Mutating a minibinder against protein-L-isoaspartate O-methyltransferase

The target was a bacterial protein-L-isoaspartate O-methyltransferase, an enzyme that helps repair damaged proteins. Its site consisted of neighboring strands, the loops around them and a short stretch of helix, faced by two helices of an 81-residue minibinder. All structures and binding outcomes here were computed, not measured.

Target sequence: MLYLASMSTTITQMTKVNIMTKHNIQRVNMVKGQIEPNDVYNEEVLNVFEKVPRENFVPSALKDVAYIDEDVEIVPGRYMLEPTTQARIVQAAITGESDYALTIGSGYGYMAAILSHFCTTVIAVEESPEVAKTASEVLAAQEYVNVVVMNAPMAQGCPKEAPYNIILFEGAVGSVPPEVIKQLADNGRLFAVERPDPYKQGHAVCYLRQGSHISKQVLFDANAPYLPGFEPATKFVF

Starting binder, the initial working design: METEDERRAREQLEIFARVVRRHPEAYDGLMEAYIDMFRRRYDRVPPGRRGRLARVYVAKAEEIAEEFGDSRLLEAFARYA

Modelled complex:
């Protein structure tokens, strides 16, 4: 009994080390093979993507595919976006100013964890009560202590905690809602993948607020699945 | 004349207070993050402005300590003023 229990404990510990090494290798390969070759050169961004354990932000059954160069469907209709799109947006978003951020459609909190390294406070809005609860538990267990998960409707952002220096949509939208743009602080920036045509790819865009003025810049061509409720308006043609 | 760093310090601590007022469970984690933010900003301003910057943080942290009954943020900043 004692020999079997001791051997079982040792085998379990070695298996855990091998799994951790596998995911660490996958993470380094994601950064060097996907992120860095796709126009991400900011060393702090690369370092944070190498540090944050992406596999902990997907369901257990999906850990082996957490690092693929594709969007990962974490629950029906909800995705953790592909690494290159996320990292290019983060590189555009950070300023070194320890900003106050809002993420919309946060899923299990991967991008909120990434942003927590650059921001003093991250508000993460997730519409699904079950997903929001899991996100809070994952973030707390991994000591992302400056992220606050809000279970609330996504369509209105989070006006009660506004204004924000950074707003990020974590999925495609047909168009960015004006009511969310209004939640930007002065010099605040909003990032989204805009896809007005569901049969075409879209663009990663940045909206900048300067006083009463809103400007928009196209950052790069990008595709992402729509956040539920943000699909383009349907028009009927006779 | 107020610098950009001093204005930002007040704005960020007002955000802290607003968020923890609605989410008291986030207090300890956000406090840790805001102390780290202060240390980075303190280190990057010229030495001649550091004392004035720290006093801005202390003034807001006094208000926070009074409102929430928790002096840990104030104590962290006061070491630098």

The first mutant was Arg8Trp/Leu30Tyr. The binder's Arg8 had grazed target Glu97, while Leu30 lay against target Thr121 and Asn146. With these mutations in place, the binder was predicted to bind far worse. No reliable pose emerged; tyrosine may have been too bulky for the site, but neither mutation could be blamed separately.

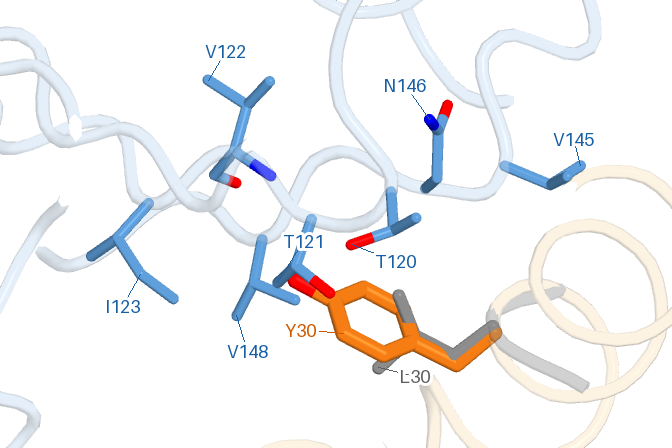
Leu30Tyr laid onto the earlier pose near Thr121 and Asn146, with the old side chain gray, the new one orange and target residues blue. Here and below, any dashes link polar atoms that lie close in one sampled model; a bond that most other predictions lack is treated as absent in the text.

Val19Asp replaced a side chain in the binder's first helix that rested on target Tyr100 and Ile123. It produced a large loss in predicted binding, and the complex could not be placed with confidence. Burying a carboxylate against these largely nonpolar groups probably cost too much.

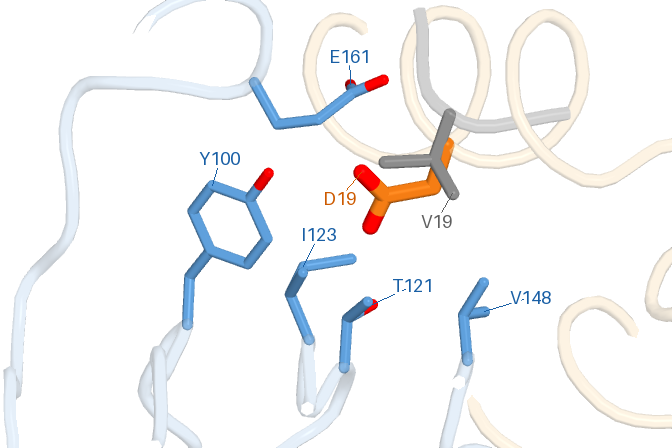
Val19Asp laid onto the earlier pose near Tyr100 and Ile123.

His23Asn/Leu30Arg altered the binder's loop histidine, which touched target Val148 and Met150, and the leucine beside Thr121 and Asn146. The change seemed to hurt predicted binding greatly. The pose was uncertain, and although a long, charged arginine might fit poorly there, its effect was not isolated.

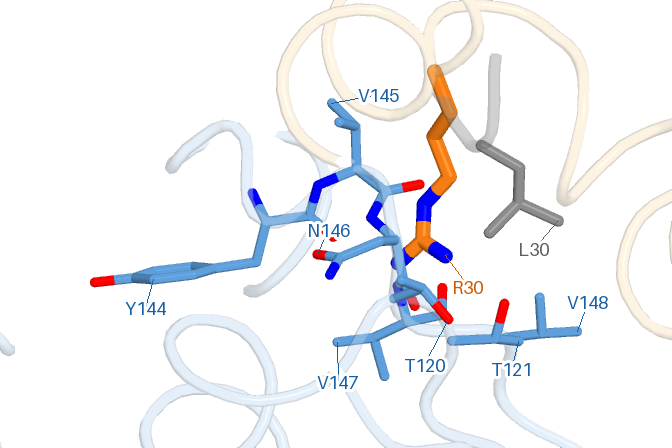
Leu30Arg laid onto the earlier pose near Thr121, Asn146 and Val148.

Ile15Leu/Leu30Tyr exchanged the isoleucine lying on target Tyr100 and the leucine against Thr121 and Asn146. It appeared to impair modelled binding severely, leaving no dependable pose. Tyr30 had now featured in two such mutants, which cast suspicion on it without clearing its partners.

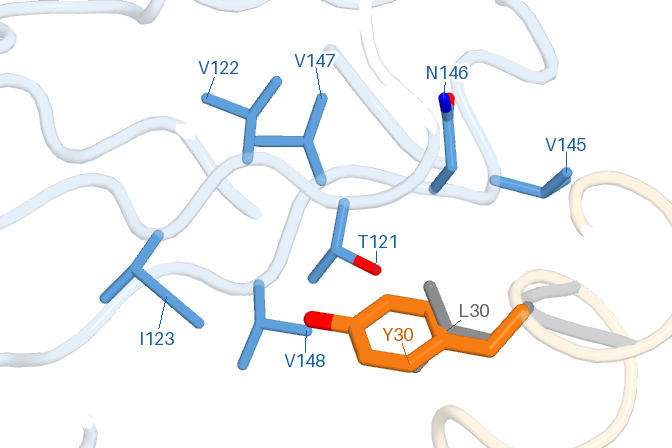
Leu30Tyr laid onto the earlier pose near Thr121, Ile123 and Asn146.

Arg22His replaced a first-helix arginine that formed a salt bridge with target Glu161 but also pressed against the positively charged Lys160. In silico, affinity improved greatly, and this mutant became the working design. His22 nestled against both residues and hydrogen-bonded to Glu161. A mostly neutral ring probably relieved repulsion from the lysine while keeping a polar link to the glutamate.

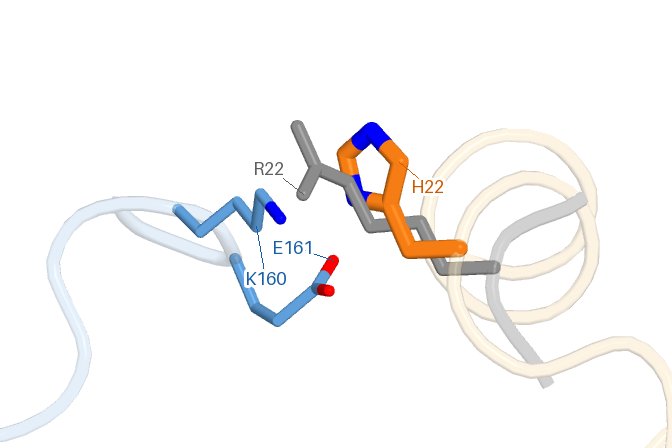
Arg22His beside Lys160 and Glu161.

Arg7Gln/Val19Thr changed the binder's salt-bridge partner for target Glu97 and its valine on Tyr100 and Ile123. The binder was then expected to bind far worse. Gln7 made no lasting contact and Thr19 only brushed the target, although binder Arg18 gained a hydrogen bond to Tyr100. Either the lost charge pair or the weakened nonpolar packing could have been responsible.

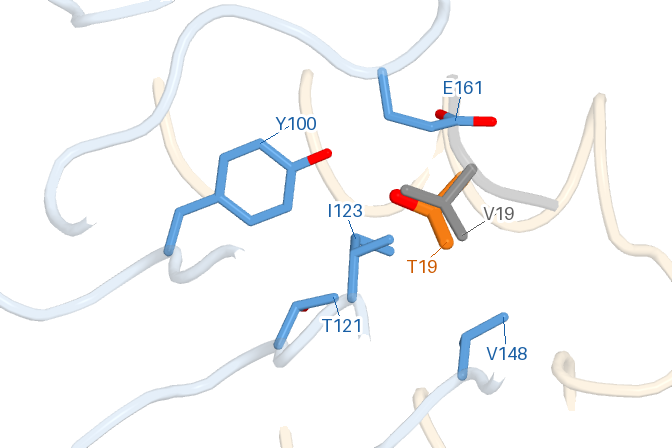
Val19Thr near Tyr100, Ile123 and Val148.

Arg18Lys replaced an arginine that leaned on target Glu161 and hydrogen-bonded to its backbone. It produced essentially no net change in predicted binding and was not kept. Lys18 preserved those contacts and also reached the backbone of Ala162, suggesting that either long, positive donor could serve.

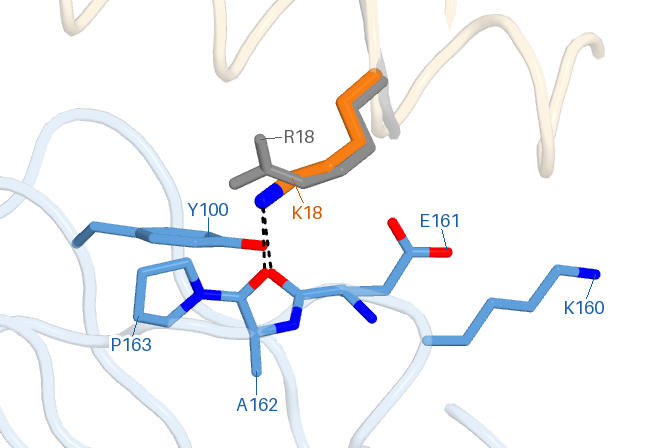
Arg18Lys near Glu161 and Ala162.

Glu11Leu removed a negative charge on the binder that sat close to target Glu97. The change seemed to hurt modelled binding. Leu11 had no persistent contact with the target. Removing a like charge would ordinarily help, so the contacts did not explain this result.

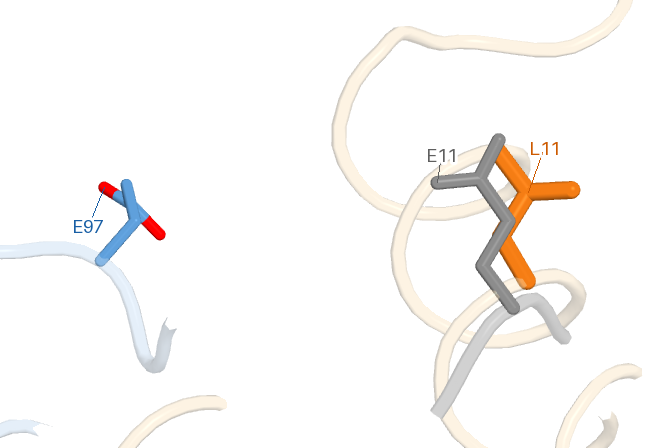
Glu11Leu near Glu97.

Leu30Asn/Tyr34Arg altered the binder's second helix, where Leu30 met target Thr121 and Asn146 and Tyr34 hydrogen-bonded to Thr120 and Thr121. It appeared to weaken predicted binding greatly. Both new side chains lay against Val145 instead. Binder Ala33 lost Asn146, Met37 picked it up, and Arg18 gained a hydrogen bond to Tyr100. The new contacts apparently did not make up for leaving the threonines.

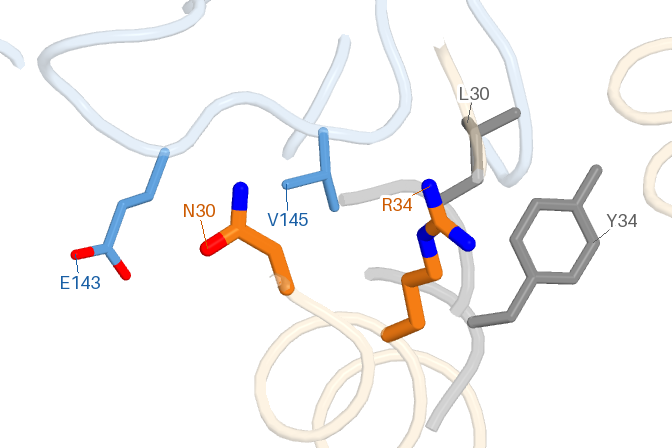
Leu30Asn/Tyr34Arg near Glu143 and Val145, with the old binder laid onto the new pose.

Val19Ala/Glu32Asp shortened the valine on target Tyr100 and Ile123 and a glutamate that only skimmed Val145. Computed affinity fell far below that of the working design, with no trustworthy pose. Alanine may have left the nonpolar patch underfilled, though Asp32 could also have contributed.

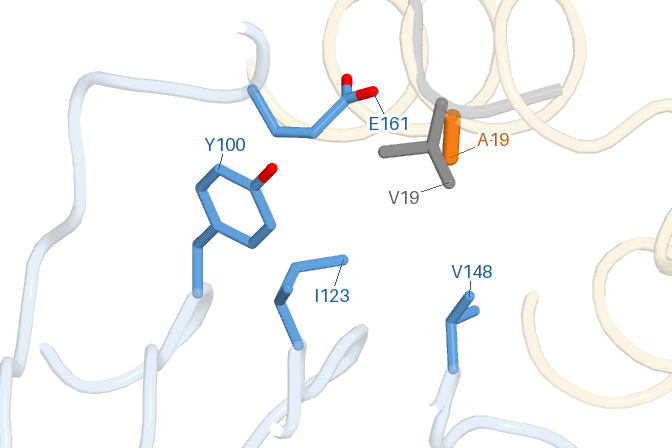
Val19Ala laid onto the earlier pose near Tyr100 and Ile123.

Ile15Val/Glu32Pro changed the isoleucine on target Tyr100 and that same peripheral glutamate. The binder was predicted to bind about equally well, and the pair was not adopted. Val15 still met Tyr100, Pro32 made no stable contact, and binder Ala33 moved from Asn146 to Thr120. A smaller branched side chain seemed adequate at position 15, at least in this combination.

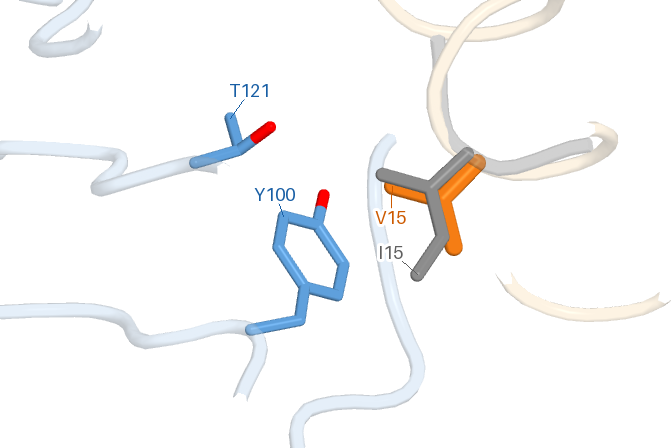
Ile15Val near Tyr100 and Thr121.

Leu30Met, by itself, replaced the leucine against target Thr121 and Asn146. It produced a large loss in predicted binding. Met30 retained Thr121 but lost Asn146. Since methionine is also hydrophobic, leucine's compact, branched shape probably mattered, in keeping with the mutants carrying tyrosine, arginine or asparagine here.

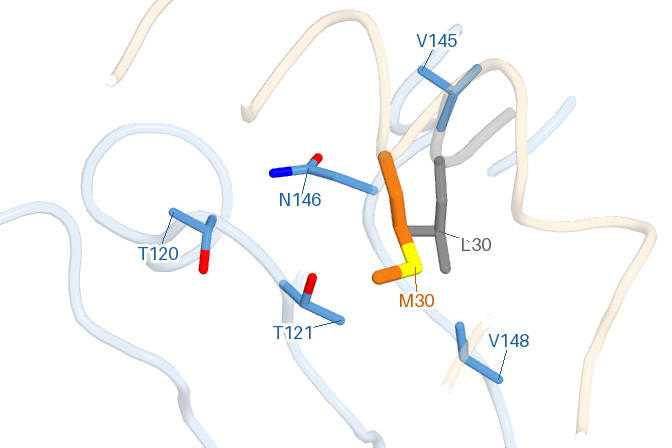
Leu30Met near Thr121 and Asn146.

His23Ile replaced the loop histidine, which in the working design touched target Val148 and Met150 and hydrogen-bonded to Glu161. The change seemed to do little to predicted binding and was set aside. Ile23 kept the nonpolar contacts without the hydrogen bond, while binder Ala26 gained contact with Val148. Extra packing may have offset the missing bond.

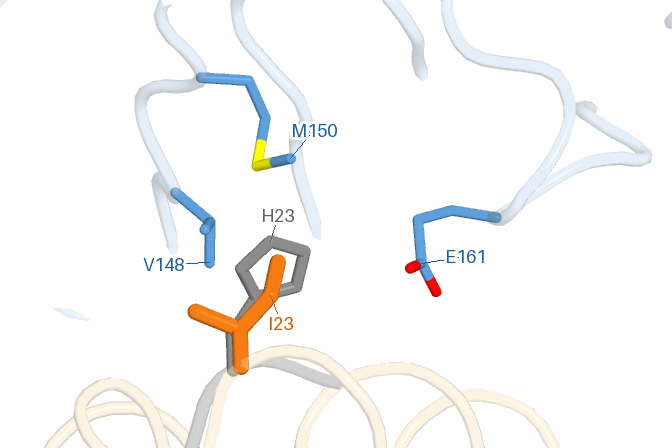
His23Ile near Val148, Met150 and Glu161.

Gln12Ser/His23Asn changed a glutamine that by now only grazed target Thr120, and the histidine contacting Val148, Met150 and Glu161. It appeared to improve modelled binding and became the working design, retaining His22. Ser12 lightly touched Asp99, and Asn23 reproduced the histidine's contacts, including the hydrogen bond. These contacts did not explain the gain, and neither mutation could claim it alone. Asn23 was at least tolerated here, pointing toward Arg30 as the difficulty in their earlier pairing.

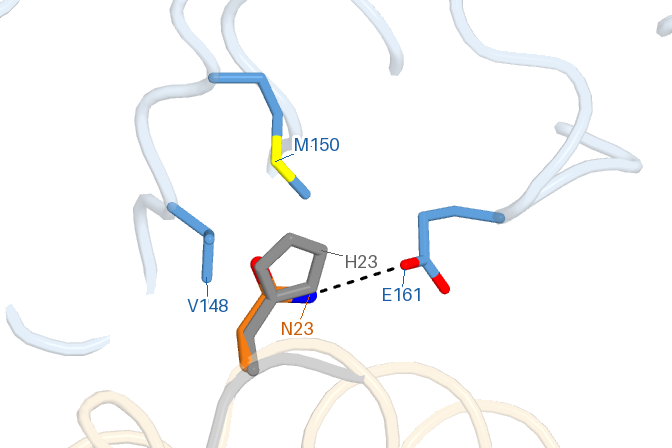
His23Asn near Val148, Met150 and Glu161.

Ile15Leu/Met37Ala altered the binder residues resting on target Tyr100 and Thr120, respectively. In silico, affinity declined relative to the working design. Leu15 stayed on Tyr100, but Ala37 scarcely reached Thr120, binder Val19 lost Ile123, and Glu11 was no longer close to Glu97. Looser packing by either helix could have accounted for the decline.

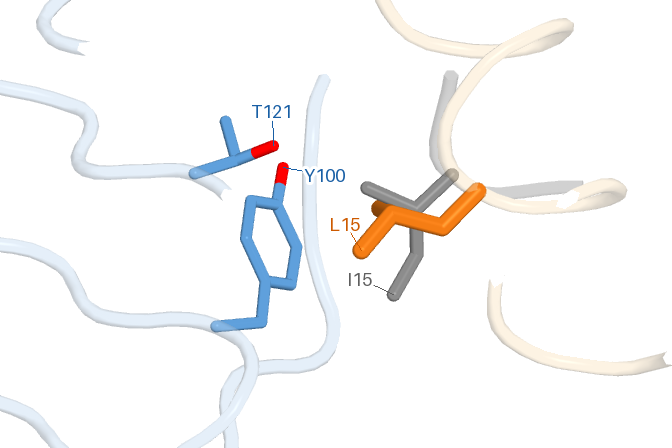
Ile15Leu near Tyr100 and Thr121.

Arg7Leu/Arg18Tyr replaced the arginines engaging target Glu97 and the backbone of Glu161. With both in place, the binder was expected to bind far worse. Its pose shifted: Leu7 had no steady partner, Tyr18 lay on Met150, and Val19 left Tyr100 for Val148. At target Asp99, binder Arg8 lost its salt bridge while Arg40 formed one and Met37 made contact. The replaced arginines may together have helped hold the first helix in register.

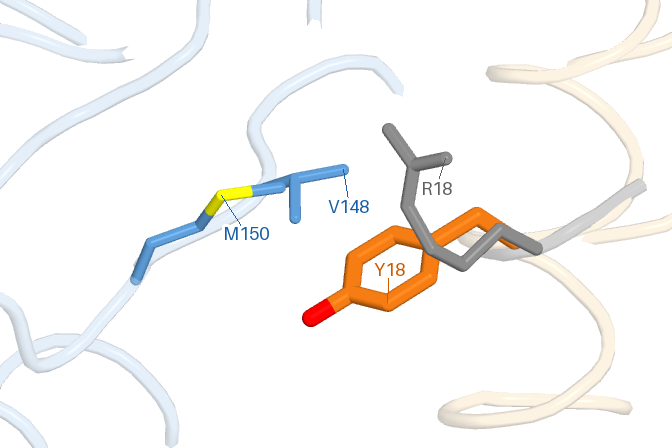
Arg18Tyr near Val148 and Met150, with the old binder laid onto the new pose.

Arg7Tyr/Gly29Asp changed the arginine paired with target Glu97 and a second-helix glycine that just reached Val145. It produced a large loss in computed binding. Tyr7 made no lasting contact and Asp29 pressed on Val145; binder Leu30 lost Thr121, although Tyr34 gained a hydrogen bond to Thr120. The missing salt bridge, or an aspartate nudging the helix, might have been the cause.

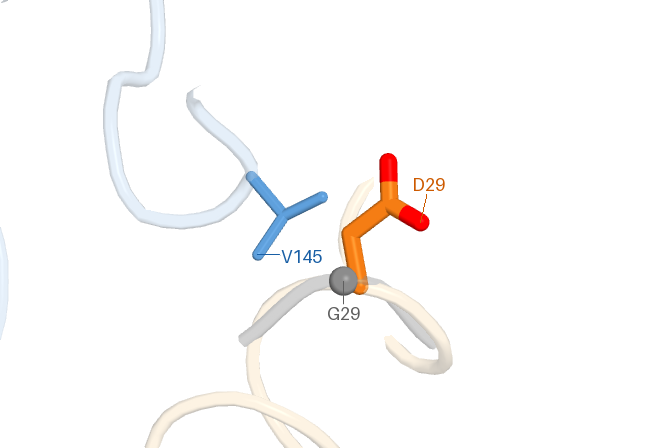
Gly29Asp beside Val145.

The best design overall was Gln12Ser/Arg22His/His23Asn, with a confidently modelled interface and far better predicted binding than the starting binder.

Final sequence: METEDERRARESLEIFARVVRHNPEAYDGLMEAYIDMFRRRYDRVPPGRRGRLARVYVAKAEEIAEEFGDSRLLEAFARYA

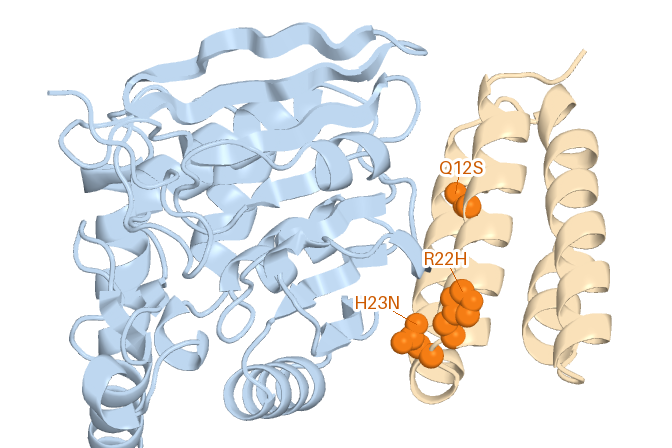
The final complex, with the target pale blue, the binder pale orange and side chains differing from the start shown as orange spheres.

The predictions favored closely fitted nonpolar side chains at the heart of this interface: binder Val19 on target Tyr100 and Ile123, Leu30 against Thr121 and Asn146, and isoleucine or perhaps valine at position 15 on Tyr100. They disfavored charge at position 19 and even a conservative exchange at position 30. Keeping binder Tyr34 and Met37 against the target's threonines also looked preferable, though each was changed only alongside another residue.

Around that core, the predictions favored histidine over arginine at binder position 22, beside target Lys160 and Glu161, and a long, positive donor at position 18 for the Glu161 backbone. Position 23 accepted histidine, isoleucine or asparagine against Val148 and Met150, with the best result for asparagine paired with Ser12. At the target's acidic edge, the best design paired Arg7 with Glu97, and Arg8 and Arg41 with Asp99. Every mutant lacking Arg7 was predicted to bind far worse, although each carried a second mutation. Glutamate was still favored over leucine at position 11, so a nearby like charge was not by itself grounds for replacement.